An exposed protein strand poses a mixed chemical problem: its backbone needs hydrogen-bond partners, while the greasy and charged side chains around it need very different kinds of cover. Here the strand belongs to the protein-export chaperone SecB from Eubacteriales, and the binder is a nanobody. All structures and binding effects described here come from prediction rather than experiment.

Target sequence: MNQSDNLTPVASALQINPVVFDELSFHREGFENEGTNVQTNLDVTKQVIKLSDGKYRVIVLVTATRKDEYVAKVQISGFCSIDESLENKDALLNSNAVAILFAYVRSQLTLLTAQPGTTPIVLPVVNIVKMIENFEETNNS

Starting nanobody: QVQLVESGGGLVQAEGSLRLSCLVSGDPEIVISMGWYRQAPGKQREFVARISGLGRIKYADSVRGRFTISKDNSKKTLYLQMGSLQPEDTAVYYCRLVGLNSYWGQGTQVTVSS

Backbone model:
Amino acid sequence: MNQSDNLTPVASALQINPVVFDELSFHREGFENEGTNVQTNLDVTKQVIKLSDGKYRVIVLVTATRKDEYVAKVQISGFCSIDESLENKDALLNSNAVAILFAYVRSQLTLLTAQPGTTPIVLPVVNIVKMIENFEETNNS
Amino acid sequence: QVQLVESGGGLVQAEGSLRLSCLVSGDPEIVISMGWYRQAPGKQREFVARISGLGRIKYADSVRGRFTISKDNSKKTLYLQMGSLQPEDTAVYYCRLVGLNSYWGQGTQVTVSS
């Protein structure tokens, strides 16, 4: 008996493999910030798509905009395997998977916005739960 | 420092209308959402309406169809147009901005008389 088989499945009811970036983009609209009150607007959407029994694609899209400066987008997909009979299946897909994927998005958003003439977006770890709770869910499935 | 200042509250008769404004001063750096909450005497503060940075909107069921949230980014102002007001809408209304931090305004009183 392989010892690793006994250790792997006990740790998580949700498996995410692979994780892929669907879009990583930075589009500069201008080079100069003419105002001191220019703010970054951050929009987050999520979607859960059933592919087959126990297989789901979870999508997180983050769009960051600064008026007259840039638009940055990060879209990520996580391909999730989960036991359909679990009572908490929906919470694992809509909350836990999204939180895991958001950690990848957070890093890429910082890298994309670390352009000359911009201040990188650094989302603090301590606020991640509050940010997820405040996100508007756009479930069109 | 970021400050939120509400205005436009007051006394209005039932079925009347009011428009609340919330002026944002300072630089919040990142805005995820802005919204309105309210607290009636003896009750917990409750969600009223929220608008995301790109304009996606959510309302509490109790105000859907009667209230309209909007924002004007150039004026750094959030609005709440309240129509068909009822006595149960009486509360202190608070503006909230969620970004890297959460900010609250001082509140504005709305009183709806029968």

Numbering is sequential along each chain, including the nanobody. At the start, E29 and V31 in the binder's CDR1 loop pair with the backbone of target T40 and L42. In CDR2, S52, L54 and R56 surround target D43, while L100 in CDR3 rests against target L123 and P124.

## Round 1: I32L and L54R

Put simply, I32L and L54R are predicted to make this binder stick about as tightly as before. In CDR1, leucine covers target L42 and F135 just as isoleucine does. In CDR2, R54 keeps leucine's contacts and adds a salt bridge to target D43, but binder R56 loses its own, suggesting an exchange without gain. The starting design remains the running best.

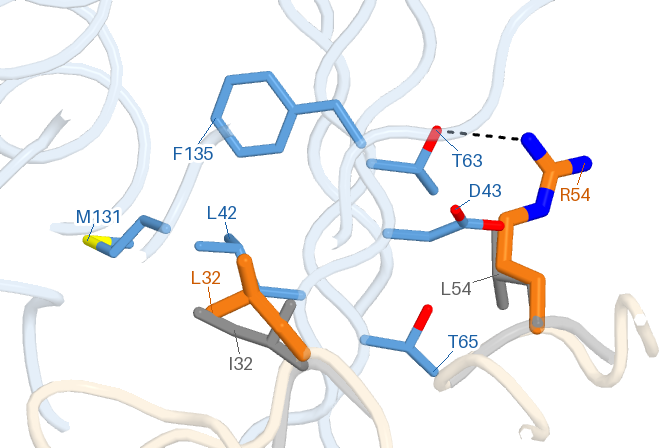
L54R and I32L near target L42, D43, T63 and F135, with old side chains gray, new ones orange and target residues blue. Only one of the repeated predictions is pictured each time, with dashes for its possible hydrogen bonds; the description keeps to bonds found in a majority of the models.

## Round 2: P28I and I57T

With P28I and I57T, predicted affinity rises. Position 28 in CDR1 only grazes target Q39 either way, and position 57 in CDR2 makes no lasting contact. Binder L54 gains a backbone hydrogen bond to target D43, but the edited residues' own contacts do not explain the improvement. Both edits are carried forward.

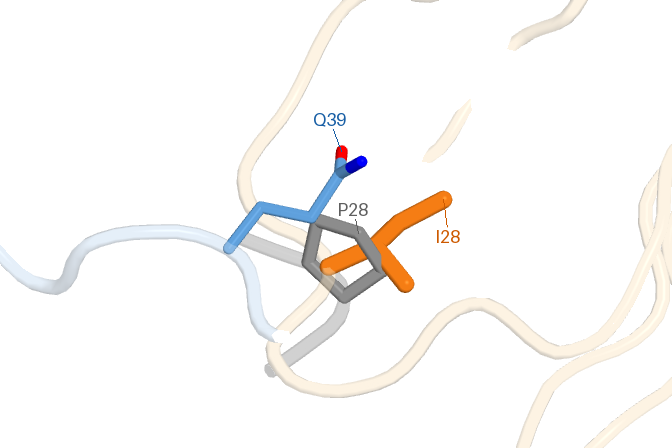
P28I beside target Q39.

## Round 3: L54F and G99A

The binder is changed by L54F and G99A. What follows for predicted binding is severe impairment, with no reliable placement on the target. L54 fits against target D43 and T63, where a rigid ring may be awkward. G99 in CDR3 only brushes target M131, but its flexibility could matter. Neither edit is kept.

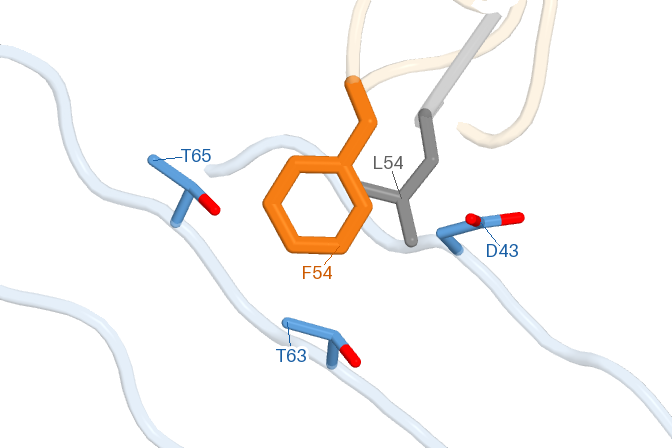
L54F with target D43, T63 and T65.

## Round 4: I30F and V98W

Put simply, I30F and V98W leave the modelled grip about the same. In CDR1, F30 reaches beyond target L42 to T40, I121 and L123. In CDR3, W98 trades valine's faint touch on target M131 for packing and a hydrogen bond with N134. The binder shifts, and its R50 pairs with target E136. More contact need not mean better binding, and the running best stands.

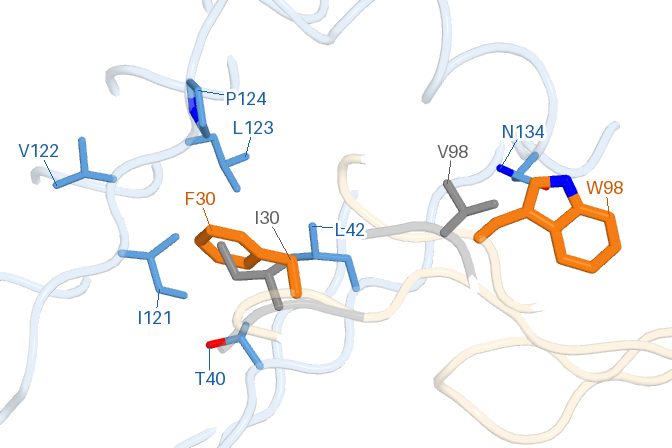
I30F and V98W with target T40, L42, I121, L123 and N134.

## Round 5: I30L and I32D

With I30L and I32D, predicted affinity falls steeply, and no convincing complex forms. Both isoleucines lie against target L42, with I32 also meeting M131. Burying aspartate's charge among such greasy groups is a likely cost, although I30L may contribute. Both edits are discarded.

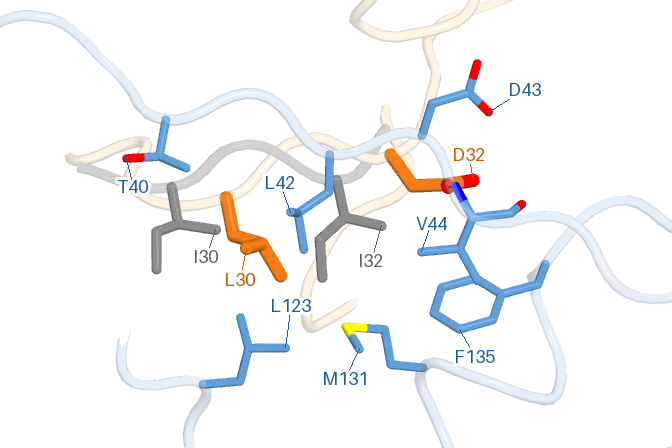
I32D and I30L near target T40, L42, M131 and F135.

## Round 6: E29Q and G53P

The binder is changed by E29Q and G53P, and predicted binding is enhanced. Q29 preserves the backbone bond to target T40. In CDR2, where glycine hardly meets the strand, proline lies against target N41, L42 and D43. As the binder resettles, its I32 reaches target I128 and its S33 bonds to target E133.

Proline may fill a gap and stiffen the loop, while glutamine removes a negative charge near an acidic target. Their shares cannot be separated, and both join the running best.

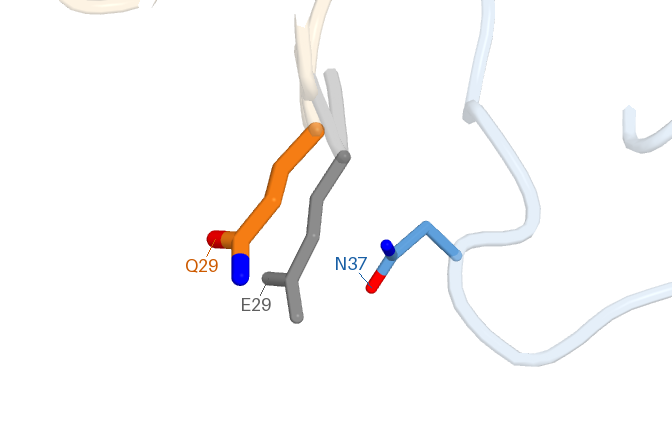
E29Q beside target N37.

## Round 7: D27P and R56K

Put simply, D27P and R56K are expected to make this binder stick less tightly. In CDR1, proline forfeits aspartate's hydrogen bond to target N37. K56 bonds to target T45 and touches E136 in a shifted complex, but lacks arginine's salt bridge to D43 and bond to the V44 backbone. Keeping the charge apparently does not replace arginine's branched set of donors. Both edits are dropped.

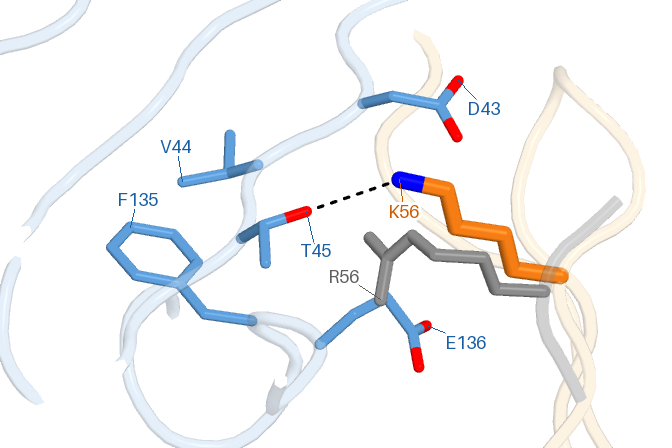
R56K with target D43, V44, T45, F135 and E136.

## Round 8: I28L and G99T

With I28L and G99T, computed affinity falls sharply. L28 sits closer against target Q39, while T99 loses glycine's slight touch on M131. The binder moves, separating its I30, I32 and S33 from target T40, I128 and E133, respectively. Glycine 99 may permit a loop shape that other residues resist. The running best is unchanged.

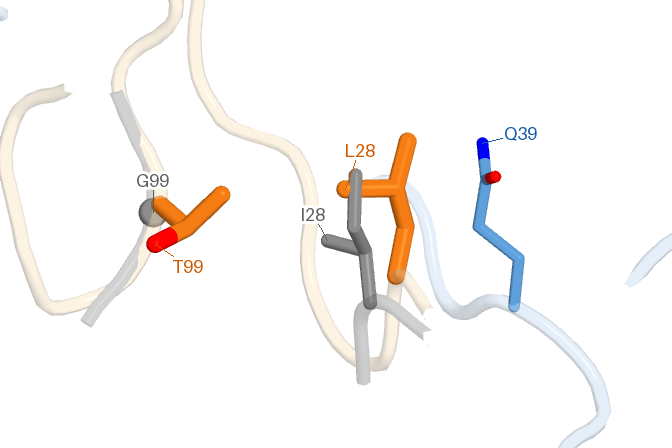
I28L and G99T, with target Q39 drawn.

## Round 9: N101L and S102G

The binder is changed by N101L and S102G. The predicted result is major impairment, with no dependable binding position. Both original CDR3 residues merely skim target M131, so direct contacts do not explain the loss. Neither edit is kept.

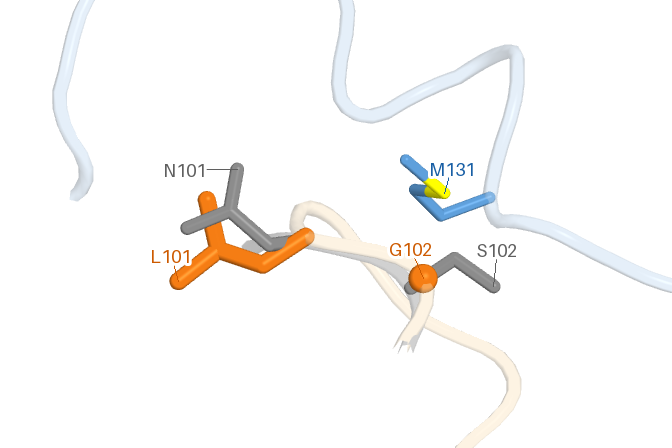
N101L and S102G laid onto the earlier design's pose, near target M131.

## Round 10: V31L and G99Y

Put simply, V31L and G99Y are predicted to make this binder stick far less tightly, leaving its placement uncertain. V31 touches target Q39 and pairs with the T40 and L42 backbone. Valine favors strand geometry more than leucine does, which may matter here. Binder G99, beside target M131, is also replaced again, so either edit could be responsible. Both are discarded.

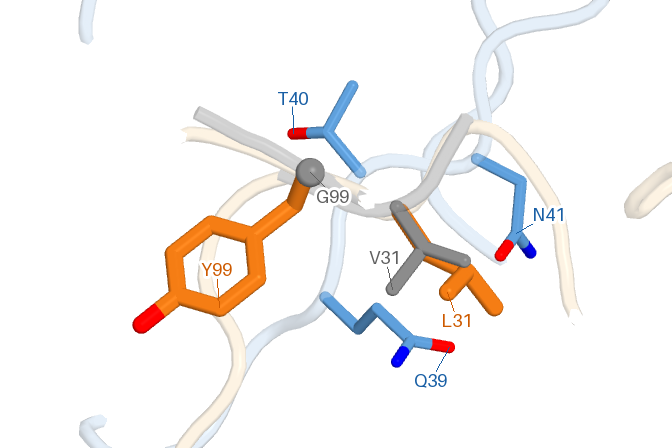
V31L and G99Y, with target Q39, T40 and N41 drawn.

## Round 11: I28F and I32G

With I28F and I32G, modelled affinity drops greatly, and the binder docks differently. F28 loses even the light contact with target Q39. Glycine has no side chain to replace I32 against target L42 and I128, plausibly removing a hydrophobic anchor. The running best stays.

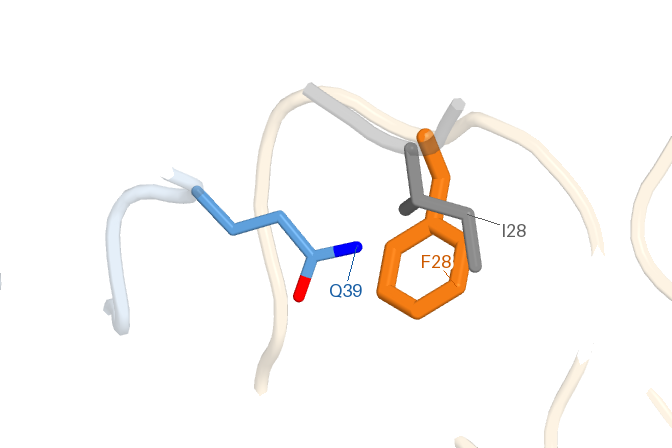
I28F beside target Q39.

## Round 12: V31L and G55Y

The binder is changed by V31L and G55Y. Predicted binding suffers heavily, and no trustworthy arrangement emerges. V31L again alters a residue paired with the target strand, but is never tested alone. G55 scarcely touches target D43, though tyrosine could strain the CDR2 turn. Neither edit is retained.

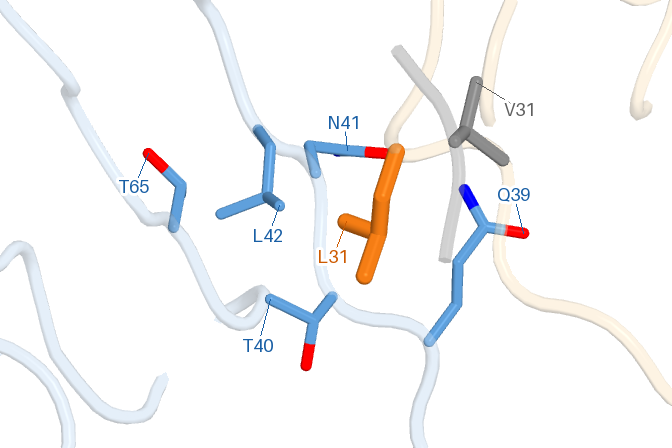
V31L laid onto the earlier design's pose, beside target Q39, T40, N41 and L42.

## Round 13: R50S and R96I

Put simply, R50S and R96I are predicted to make this binder stick more tightly. Both arginines, in CDR2 and CDR3 respectively, give up salt bridges to target E133. S50 still touches target F135 and now hydrogen-bonds to E136, while I96 lies against F135.

The binder shifts: its I32 reaches target I132, its S33 meets target F135, and its framework Y37 bonds to the F135 backbone. Smaller, uncharged side chains seem to let the target helix nestle in, outweighing the lost bridges. Both edits are carried forward.

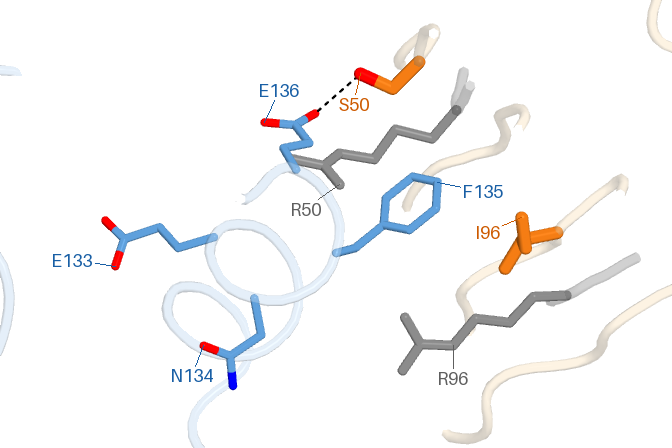
R50S and R96I with target E133, N134, F135 and E136.

## Round 14: L54T and I96L

With L54T and I96L, predicted affinity falls a long way. T54 hydrogen-bonds to target D43 but no longer reaches T63, and L96 loses target F135. Binder I32 also parts from target I128 and I132, and binder Y37 stops resting against target F135. Even isoleucine and leucine may not be interchangeable in a close fit. Both edits are dropped.

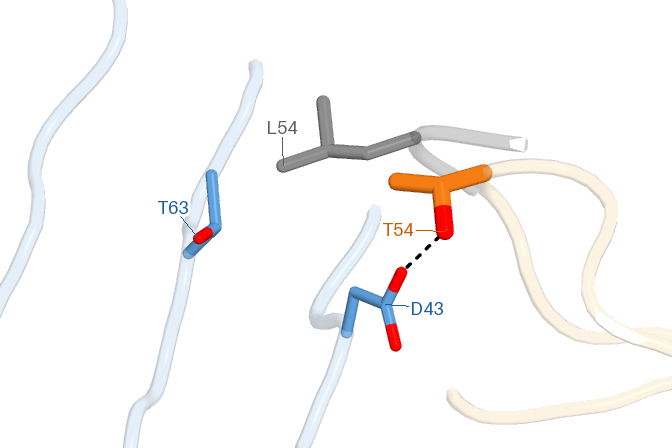
L54T with target D43 and T63.

## Round 15: I32W and S33F

The binder is changed by I32W and S33F, and what follows is a large predicted impairment. W32 keeps target L42 and I128, loses I132, and adds V44, F102 and M131. Its CDR1 neighbor F33 meets target F135, as serine does. Binder Y37 and F47 come away from target F135 and E136, suggesting that the added bulk displaces the framework. Neither edit is kept.

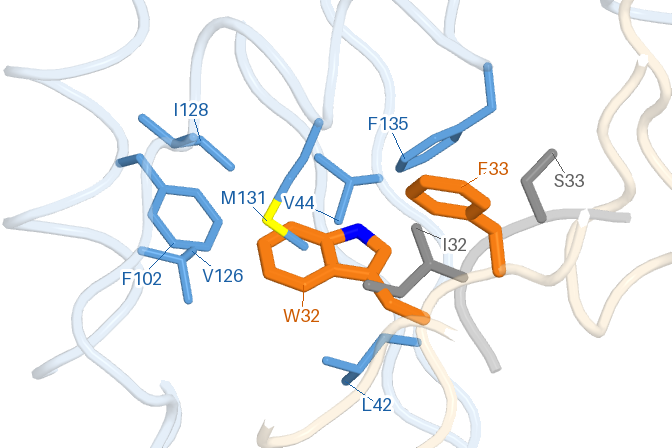
I32W and S33F among target L42, V44, F102, I128, M131 and F135.

## The resulting design

The overall best comes from round 13 and carries P28I, E29Q, R50S, G53P, I57T and R96I. It is predicted to bind far better than the start, with a confidently modelled interface.

Final nanobody: QVQLVESGGGLVQAEGSLRLSCLVSGDIQIVISMGWYRQAPGKQREFVASISPLGRTKYADSVRGRFTISKDNSKKTLYLQMGSLQPEDTAVYYCILVGLNSYWGQGTQVTVSS

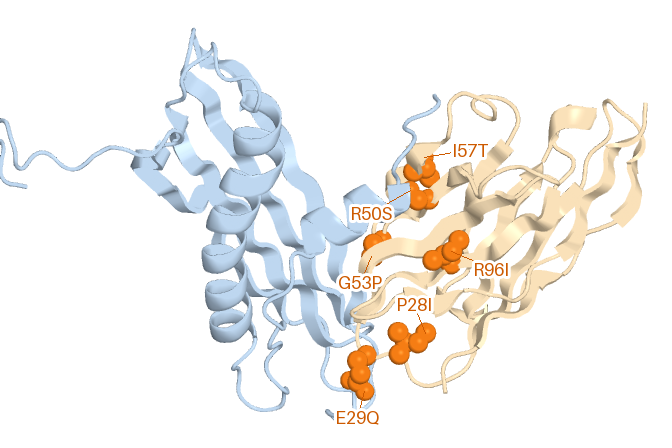
The whole final complex, with the target pale blue, the binder pale orange and side chains that differ from the start as orange spheres.

## What this target wants

Along the target strand, the predictions favor backbone pairing from binder Q29 and V31, with P53 lying flat against it. Around target D43, they favor hydrogen bonding from binder S52, a side chain at 54 long enough to reach target T63, and arginine at 56.

Toward the helix, they favor a medium-sized aliphatic residue at binder position 32, covering target L42, I128 and I132. Target F135 is best accommodated by small binder serines at 33 and 50, with I96, V98 and Y37 around it.

Because edits come in pairs, individual warnings are inferences. The predictions argue against charge, glycine or great bulk at binder position 32, leucine at 31, phenylalanine or threonine at 54, and replacing G99. Overall, they favor a snug fit to both strand and helix over extra bulk or salt bridges to target E133.